Student: The target is a bacterial aldo/keto reductase: MNVNNLTLNNGVKIPQLGFGVWQIPNEEADAAVKKALETGYRSIDTAMIYRNEEGVGKAIAESDVPREEIFVTTKVWNSDQGYDSTLKAFDASLERLGLDYVDMYLIHWPTPKFDQYIDTYKALEKLYKDGRVKAIGVCNFDIDHLERVLDECEIVPAVNQVECHPYFQQKELKEFCESHGIILESYSPLMNGRDVLKDEVINEIAEKYGKTAAQVILRWHIDRSTIVIPKSVTPSRIEENFNVFDFELSSEDMEKIAQLDRNERISAVPSEFHRR

The starting minibinder is: NELIKEANKLIDKLMNVLYKIEKAFEEEDLDEAEEKIEEFEELLEEGEELFEEVEELGELKEFSAEAYYFEEENYYLLEEYKKDLKWFKKKQQ

The predicted pose of the binder on its target:
Amino acid sequence: MNVNNLTLNNGVKIPQLGFGVWQIPNEEADAAVKKALETGYRSIDTAMIYRNEEGVGKAIAESDVPREEIFVTTKVWNSDQGYDSTLKAFDASLERLGLDYVDMYLIHWPTPKFDQYIDTYKALEKLYKDGRVKAIGVCNFDIDHLERVLDECEIVPAVNQVECHPYFQQKELKEFCESHGIILESYSPLMNGRDVLKDEVINEIAEKYGKTAAQVILRWHIDRSTIVIPKSVTPSRIEENFNVFDFELSSEDMEKIAQLDRNERISAVPSEFHRR
Amino acid sequence: NELIKEANKLIDKLMNVLYKIEKAFEEEDLDEAEEKIEEFEELLEEGEELFEEVEELGELKEFSAEAYYFEEENYYLLEEYKKDLKWFKKKQQ
């Protein structure tokens, strides 16, 4: 079963389905990532603030999958924003991961009150030009934040990683990103296991395809040309979330899911989040 | 230094208990889920004063109490887990 890839705006390929490790303790991350790699995942999404980069790195080092076949993402945290501090934070992330490079490095939040994300992005550009990261991008950037990066920086972000699920589809932001060659990457794609998995329309579609509600939603992210990074903690859920490449949603079913959009955010509002 | 070491230990405990709650729900082990939800509540109560003191130290870049101990968000999550537990217990009956 082949994992779909998308091509980033610099020609780098990224698996459309990744494995997110938010809230997995460091000592548990090794086993979770090993199971994901054994199942067939080839993209791992972490961050320094998750406190588990060491466990992620251990799983990669001990895996039979070659390093160059694994797409690794990490992120600079808000308190490390700034040109020099971001460069130091990157070195620390590489050390914890035990890697010579990462495939993608992201700004975790714009924290616009402090007005540091442009200098932070310029540090990412240096890391990219030095060949230490293969792609750079952002998380939780609204259109106005992206406009500043596009205006004041040289390299267009490869991705914008944001909350996205059937009850919060980010249609305007997605259109903006795509018009500038930026791919939207969905976090909390299953709404953290909440109401969207109980949705009547989603479950009717799931019954039609002989899949679970989670599998339908993940396929929806894939079929709308986004990157998706579900998280799960048990082997059976890790496997279930991966089994989404043997079917394709019809245009009618994609439209039914599009109608579920209701602007129901479960994470922080980017313009209002300034925690360091 | 002692304050920061204590705060990091509590954050590790919080991360561990949240992981175990989610695992228990995924495994449909509701007795375990209930036990870990109670442990989560106890840890939040233990942390209230400690994390306030760490936040007052504000300049410790390697540690952000606000990133891990969002008092209102964690208590909101606690209530959501309690609701989930009630719903699953009803469903099993």
């Amino acid at each position: 079963m082949n994992v779909n890839n998308l091509t980033l705006n610099n020609g780098v390929k990224i698996p459309q389905l990744g494995f997110g490790v938010w809230q997995i303790p460091n000592e548990e991350a090794d086993a979770a990532v090993k199971k994901a790699l054994e199942t067939g995942y080839r993209s791992i999404d972490t961050a320094m603030i998750y406190r588990n980069e060491e466990g992620v790195g251990k799983a990669i080092a001990e895996s039979d999958v070659p390093r160059e076949e694994i797409f690794v993402t990490t992120k600079v945290w808000n308190s490390d924003q700034g040109y020099d501090s971001t460069l130091k934070a990157f070195d620390a992330s590489l050390e914890r991961l035990g890697l010579d490079y990462v495939d993608m490095y992201l700004i975790h939040w714009p924290t616009p009150k402090f007005d540091q994300y442009i200098d932070t992005y310029k540090a990412l550009e240096k890391l990219y030009k030095d060949g230490r990261v293969k792609a750079i991008g952002v998380c939780n950037f609204d259109i106005d934040h992206l406009e500043r990066v596009l205006d004041e920086c040289e390299i267009v972000p490869a991705v914008n990683q944001v909350e996205c699920h059937p009850y919060f589809q980010q249609k305007e932001l997605k259109e903006f990103c795509e018009s500038h060659g930026i791919i939207l990457e969905s976090y909390s794609p299953l709404m953290n296991g909440r109401d969207v998995l109980k949705d009547e329309v989603i479950n009717e579609i799931a019954e039609k395809y002989g899949k679970t509600a989670a599998q339908v939603i993940l396929r929806w992210h894939i079929d709308r040309s986004t990157i998706v990074i579900p998280k799960s903690v048990t082997p059976s859920r890790i496997e279930e979330n991966f089994n989404v490449f043997d079917f394709e949603l019809s245009s009618e079913d994609m439209e039914k899911i599009a109608q579920l959009d209701r602007n129901e955010r479960i994470s922080a509002v980017p313009s209002e989040f300034h925690r360091r | 230094n002692e304050l920061i070491k204590e705060a990091n230990k509590l954050i590790d405990k919080l991360m561990n208990v949240l992981y175990k709650i989610e695992k228990a729900f995924e495994e449909e082990d509701l007795d375990e889920a209930e036990e870990k939800i109670e442990e989560f509540e106890e840890l939040l109560e233990e942390g209230e004063e400690l994390f306030e003191e760490v936040e007052e130290l504000g300049e410790l870049k390697e540690f952000s109490a606000e990133a891990y101990y969002f008092e209102e968000e964690n208590y909101y999550l606690l209530e959501e887990y309690k609701k989930d537990l009630k719903w699953f217990k009803k469903k099993q009956q």

All structures and outcomes here come from prediction, with no measured affinities behind them.

What does E73P do?

Tutor: Binder Glu73, in helix 3, has no consistent contact with the target. The variant ranks about the same, and proline finds no partner either. The starting design remains the baseline.

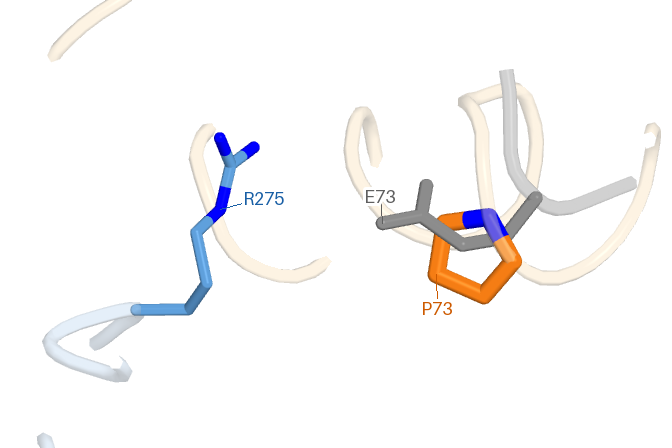
E73P is shown near target Arg275, with the old side chain gray, the new one orange and the target blue. The close-ups each come from a single predicted structure, whose polar contacts are dashed; the text counts only contacts that most of the models share.

Student: And I11V?

Tutor: Binder Ile11, in helix 1, rests against target Arg51. The ranking hardly moves, so isoleucine stays. Valine keeps that contact, suggesting that the extra carbon is dispensable.

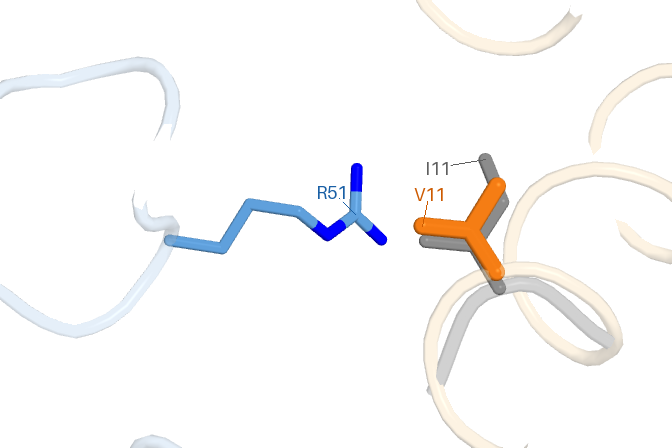
I11V is shown with target Arg51.

Student: What about D12Y/K23V/E26L/F70Q?

Tutor: In binder helix 1, Glu26 lies against target Val233, Thr234 and Arg237, hydrogen-bonding to the backbone of the first two and to the threonine side chain. Binder Lys23 also touches Val233, Asp12 grazes target Arg51, and Phe70 has no regular partner. The variant ranks far worse, with no reliable placement, and is dropped. Leucine cannot accept glutamate's hydrogen bonds, a plausible cause, though four residues change together.

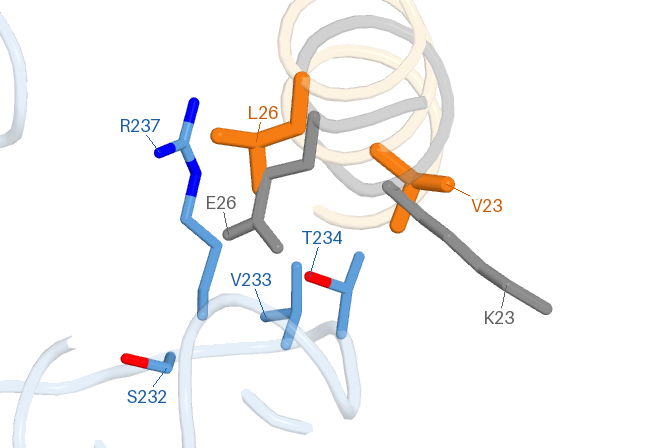
E26L and K23V are shown with target Ser232, Val233, Thr234 and Arg237.

Student: How does N8D/K23E/E26K/E66I fare?

Tutor: Binder Asn8 hydrogen-bonds to target Arg51, Lys23 and Glu26 meet the target's Val233 loop, and binder Glu66 has no stable contact. The calculation strongly disfavors this variant and cannot place it with confidence, so the baseline stands. Lysine at 26 probably suits neither the backbone amides nor the positive target Arg237.

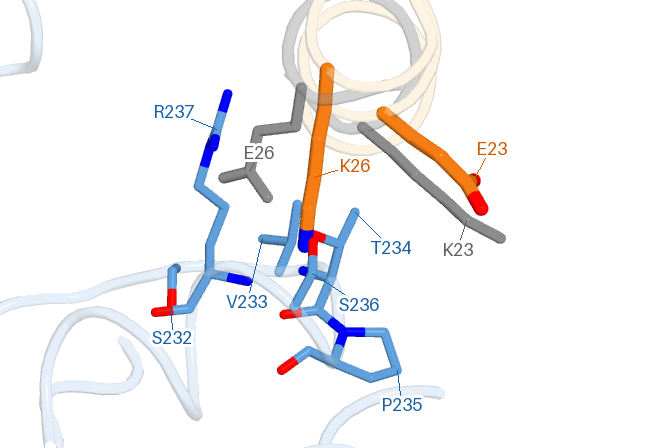
E26K and K23E are overlaid on the earlier pose beside target Ser232 through Arg237.

Student: What happens with Y19F/S64A/E66L/Y68A?

Tutor: Binder Tyr19 sits against target Ile24, Pro25, Glu28 and Val233. Ser64, in a binder loop, hydrogen-bonds to the backbone of target Arg276, binder Tyr68 touches target Ile49, and Glu66 is unengaged. The result is roughly level, and nothing is adopted. Phe19 keeps the same neighbors, so the ring seems to matter more than its hydroxyl. Ala64 only brushes Arg276, and Ala68 loses its contact.

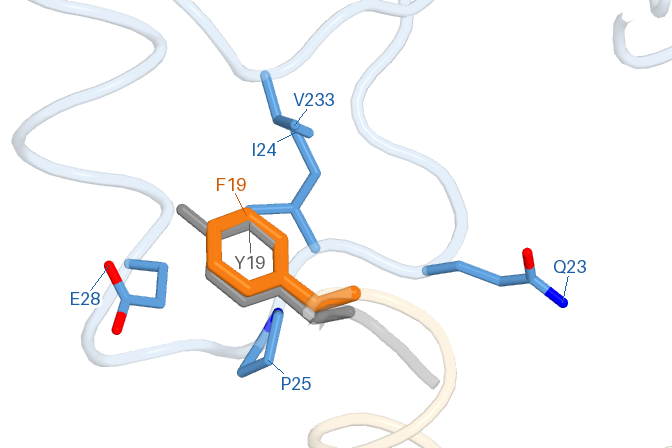
Y19F is shown with target Gln23, Ile24, Pro25, Glu28 and Val233.

Student: And L18Y/E27D/F70L/E80I?

Tutor: Binder Leu18 grazes target Gln23, Glu27 touches target Thr234, and Glu80 lies against target Arg194, while Phe70 has no steady partner. This variant scores far below the baseline and is discarded. Its placement is too uncertain for contacts to explain why, although removing an acid beside arginine may contribute.

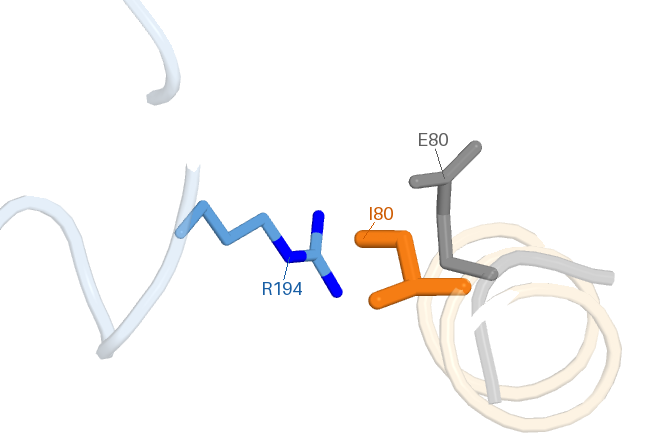
E80I is overlaid on the earlier pose beside target Arg194.

Student: What does D12H/E26L/S64A/A67N give?

Tutor: Binder Glu26 and Ser64 hydrogen-bond to the target's backbone, Asp12 brushes target Arg51, and Ala67 makes no regular contact. The variant ranks far worse, lacks a dependable pose and is set aside. E26L has now fared badly in two different combinations, strengthening the suspicion that this site needs a carboxylate.

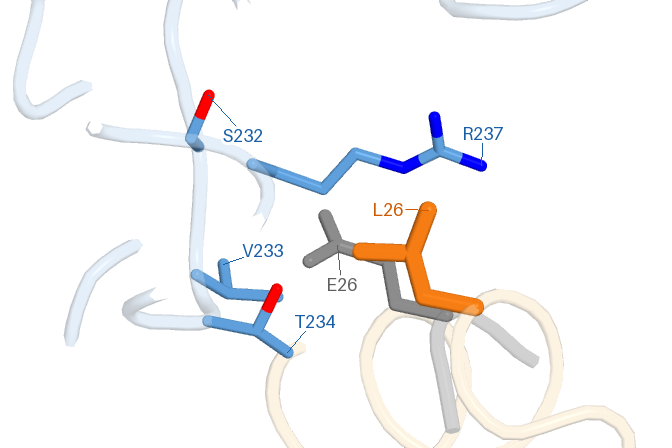
E26L is shown with target Ser232, Val233, Thr234 and Arg237.

Student: How about N8Q/D12E/Y19F/S64G?

Tutor: Binder Asn8 and Asp12 face target Arg51, Tyr19 covers the patch around target Pro25, and Ser64 bonds to target Arg276. There is no appreciable change, and the baseline stays. Phe19 again preserves its contacts, while Gly64 skims Arg276. Binder positions 8, 11, 12 and 15 all lose Arg51, suggesting that those contacts contribute little here.

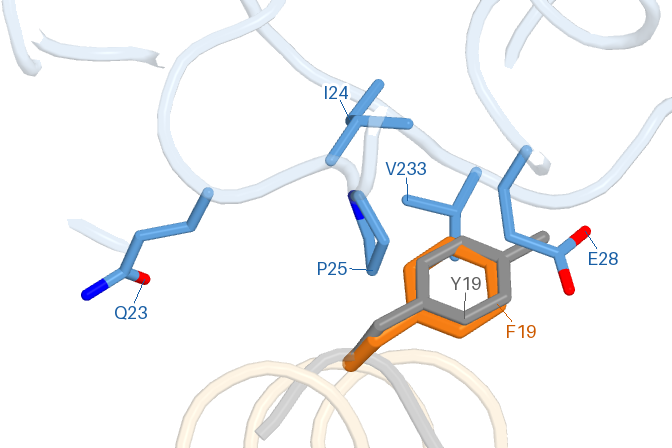
Y19F is shown beside target Gln23, Ile24, Pro25, Glu28 and Val233.

Student: And Y76W?

Tutor: Binder Tyr76, in helix 3, only just reaches target Arg194. The variant is about even with the baseline and is not kept. Tryptophan makes no lasting contact, though binder Asp84 gains a salt bridge to Arg194.

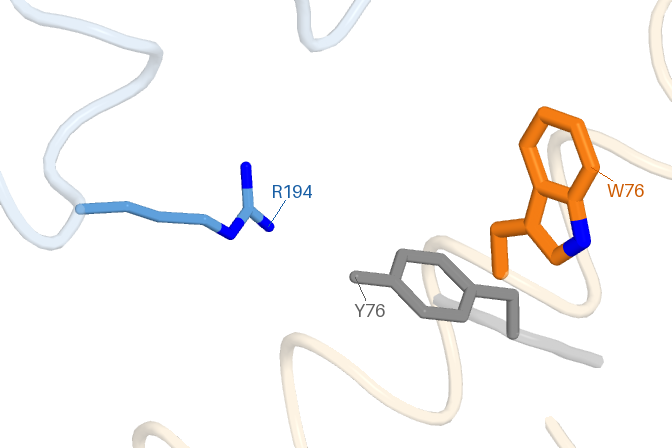
Y76W is shown with target Arg194.

Student: What does M15I do?

Tutor: Binder Met15, in helix 1, leans on target Arg51. The modelled interface improves, and this becomes the baseline. Ile15 sits against target Pro25 instead, and binder Leu18 settles against target Gln23. A compact, branched hydrophobe probably fits the proline ring better than flexible methionine does.

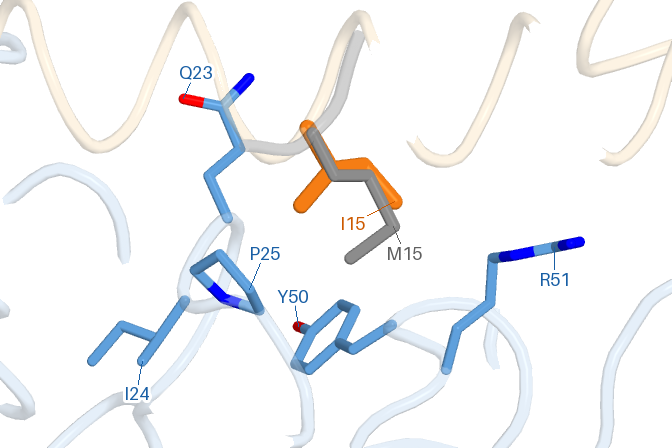
M15I is shown with target Gln23, Ile24, Pro25, Tyr50 and Arg51.

Student: What about I11Q/L18H/E22Y/F63D?

Tutor: Binder Ile11 touches target Arg51, and Leu18 touches target Gln23. Binder Glu22 grazes target Lys231 and Val233, as Phe63 does target Arg276. The calculation disfavors the variant, so it is dropped. His18 hydrogen-bonds to Gln23 and Tyr22 to the Lys231 backbone, but Gln11 and Asp63 lack partners and the binder shifts. Its Glu26, Tyr68 and Glu80 lose packing against target Val233, Arg275 and Arg194, respectively. The new bonds may not repay that disruption.

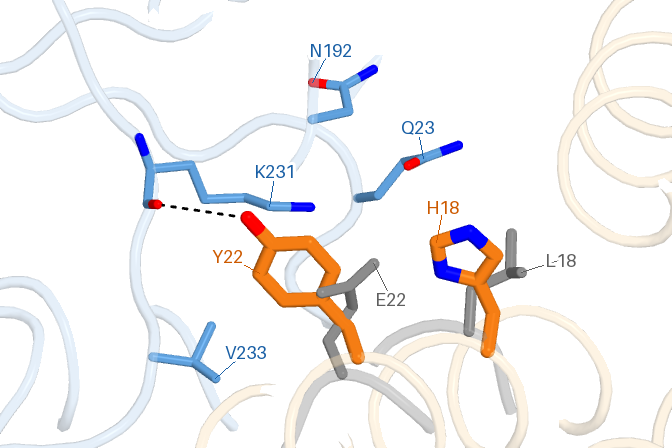
E22Y and L18H are shown with target Gln23, Asn192, Lys231 and Val233.

Student: How does I15F/L18F/E80V/W87E fare?

Tutor: Binder Ile15 and Leu18 meet target Pro25 and Gln23, while Glu80 and Trp87 in helix 3 meet target Arg194 and Lys198. These replacements are predicted to destabilize the complex greatly, and none is kept. With no trustworthy pose, the cause is a guess: the rings may crowd helix 1's contact surface while helix 3 loses useful packing.

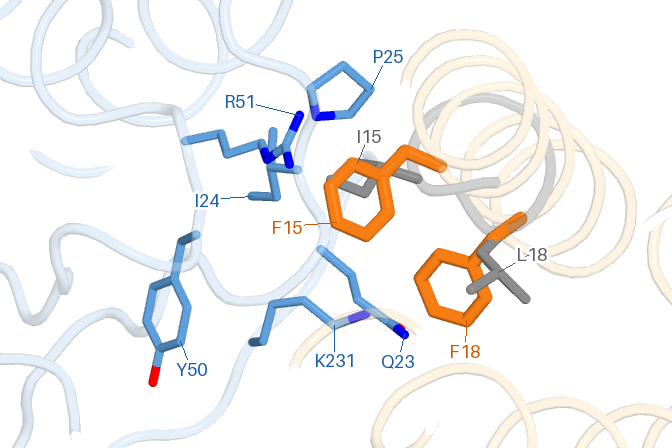
I15F and L18F are shown with target Gln23, Pro25, Arg51 and their neighbors.

Student: And E26D/F63I/E73V/D84N?

Tutor: Binder Glu26 bonds to the target's Val233 loop, and Asp84 forms a salt bridge with target Lys198. Phe63 brushes target Arg276, and Glu73 is unengaged. The variant ranks worse, leaving the baseline unchanged. Asp26 still bonds to target Thr234 and pairs with Arg237, but loses the backbone hydrogen bonds, probably because it is shorter. Asn84 gives up its salt bridge, while positions 63 and 73 change little. Either loss could matter, despite new salt bridges elsewhere.

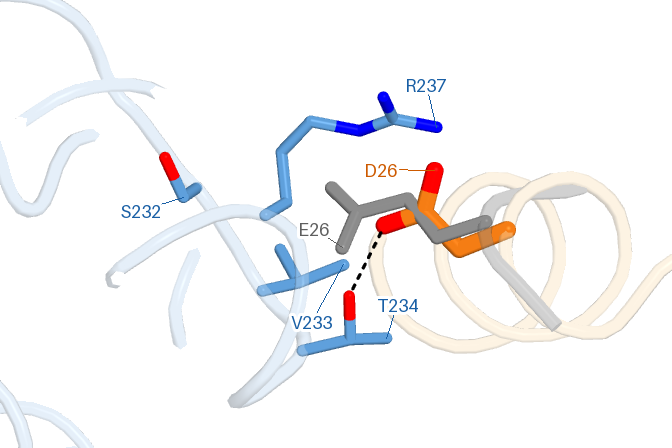
E26D is shown with target Ser232, Val233, Thr234 and Arg237.

Student: What happens with L18A/E22N/K23V/A65N?

Tutor: Binder Leu18 touches target Gln23, Glu22 skims target Lys231 and Val233, and binder Lys23 rests on Val233. Ala65, in the binder's loop, contacts target Trp77, Arg275 and Arg276, with a backbone hydrogen bond to the last. The variant scores above the baseline and replaces it. Asn22 hydrogen-bonds to Gln23 and Val23 keeps the Val233 contact, while Ala18 and Asn65 merely graze the target. Binder Tyr69 also gains contact with target Ile49. The smaller residue at 18 may give Asn22 room to bond, but no replacement can be credited alone.

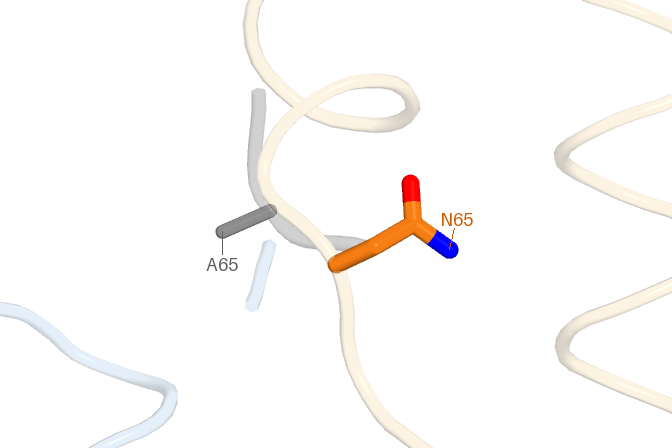
A65N is shown with the old binder overlaid on the new pose and no target residue near enough to draw.

Student: How about N8H?

Tutor: Binder Asn8 now has a backbone hydrogen bond with target Arg51. The ranking is essentially unchanged, so asparagine stays. Histidine adds hydrogen bonding and packing with Arg51, apparently to little effect.

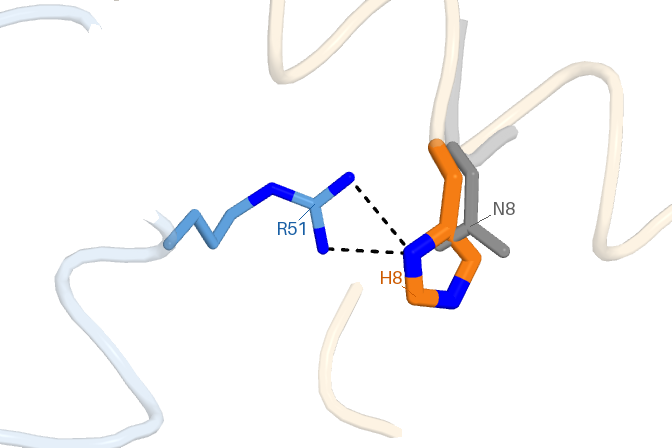
N8H is shown with target Arg51.

Student: And E72Q?

Tutor: Binder Glu72, in helix 3, lies against target Arg275 and forms a salt bridge with it. The modelled interface deteriorates, so glutamate is retained. Glutamine keeps the packing but loses the bridge, and binder Ser64 no longer packs against target Arg276. Since the two side chains are similar in size, charge is the likely explanation.

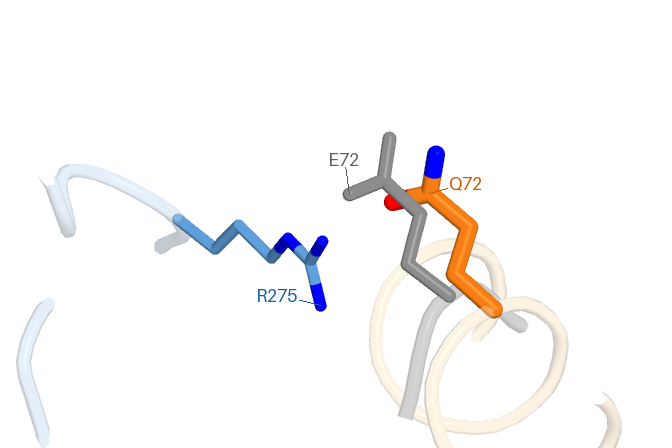
E72Q is shown with target Arg275.

Student: What does E52R/Y68L/Y69F/Y76K do?

Tutor: Binder Glu52, in helix 2, has no regular target contact. In helix 3, Tyr68 grazes target Arg275, Tyr69 nestles among target Ile49, Trp77, Phe273 and Arg275, and Tyr76 hydrogen-bonds to the backbone of target Ile266. The calculation favors this variant, and it is carried forward. Leu68 packs against Arg275, and Phe69 adds target Trp22 to the tyrosine's contacts, while Arg52 and Lys76 have no steady partners. Losing the hydroxyl at 69 may suit this largely hydrophobic pocket, although that replacement is not isolated.

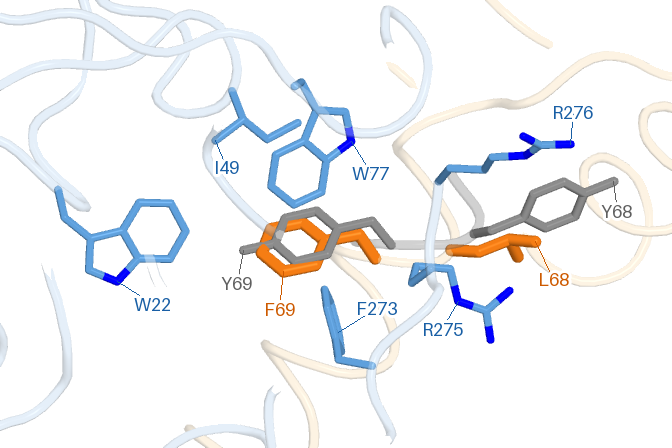
Y69F and Y68L are shown with target Trp22, Ile49, Trp77, Phe273, Arg275 and Arg276.

Student: Which design ranks best overall?

Tutor: That last one, which combines M15I, L18A/E22N/K23V/A65N and E52R/Y68L/Y69F/Y76K. It ranks far better than the start, and its interface is predicted with confidence: NELIKEANKLIDKLINVAYKINVAFEEEDLDEAEEKIEEFEELLEEGEELFREVEELGELKEFSNEALFFEEENYKLLEEYKKDLKWFKKKQQ

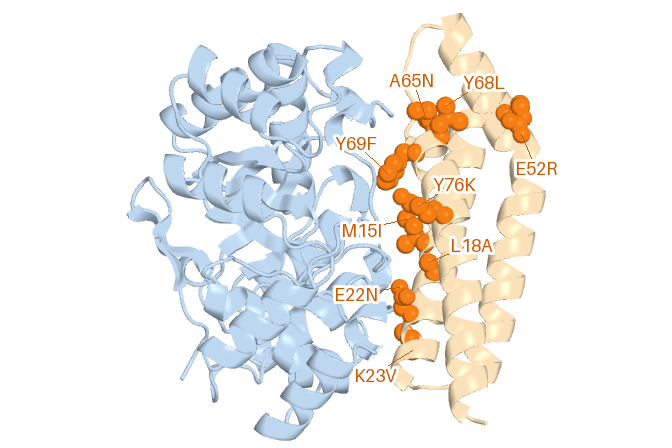
The final complex shows the target in pale blue and the binder in pale orange, with side chains that differ from the start as orange spheres.

Student: What does this target want from a binder?

Tutor: On helix 1, the predictions favor glutamate at 26, long enough to reach the backbone of target Val233 and Thr234. They also favor isoleucine at 15 against target Pro25, with an aromatic ring at 19 alongside, where tyrosine and phenylalanine appear interchangeable. Binder Asn22 bonding to target Gln23 and binder Val23 against target Val233 belong to a favored combination.

On helix 3, they favor a negative charge at 72 for target Arg275 and, as part of another combination, hydrophobic Leu68 and Phe69. In the final model, binder Phe70 also meets target Trp22 and Ile49, binder Glu80 and Asp84 pair with target Arg194, and binder Trp87 lies against target Lys198. Binder Asp12 and Glu66 pair with target Arg51. The individual contributions of these contacts are untested.

The predictions argue against neutralizing Glu72. Every variant with leucine, lysine or aspartate at 26 ranks worse, as does every one combining a large ring at 18 with a hydrophobe at 80, though all carry other changes. Extra contacts between binder position 8 and target Arg51 bring no computed gain, and new hydrogen bonds seem a poor trade when they displace existing packing.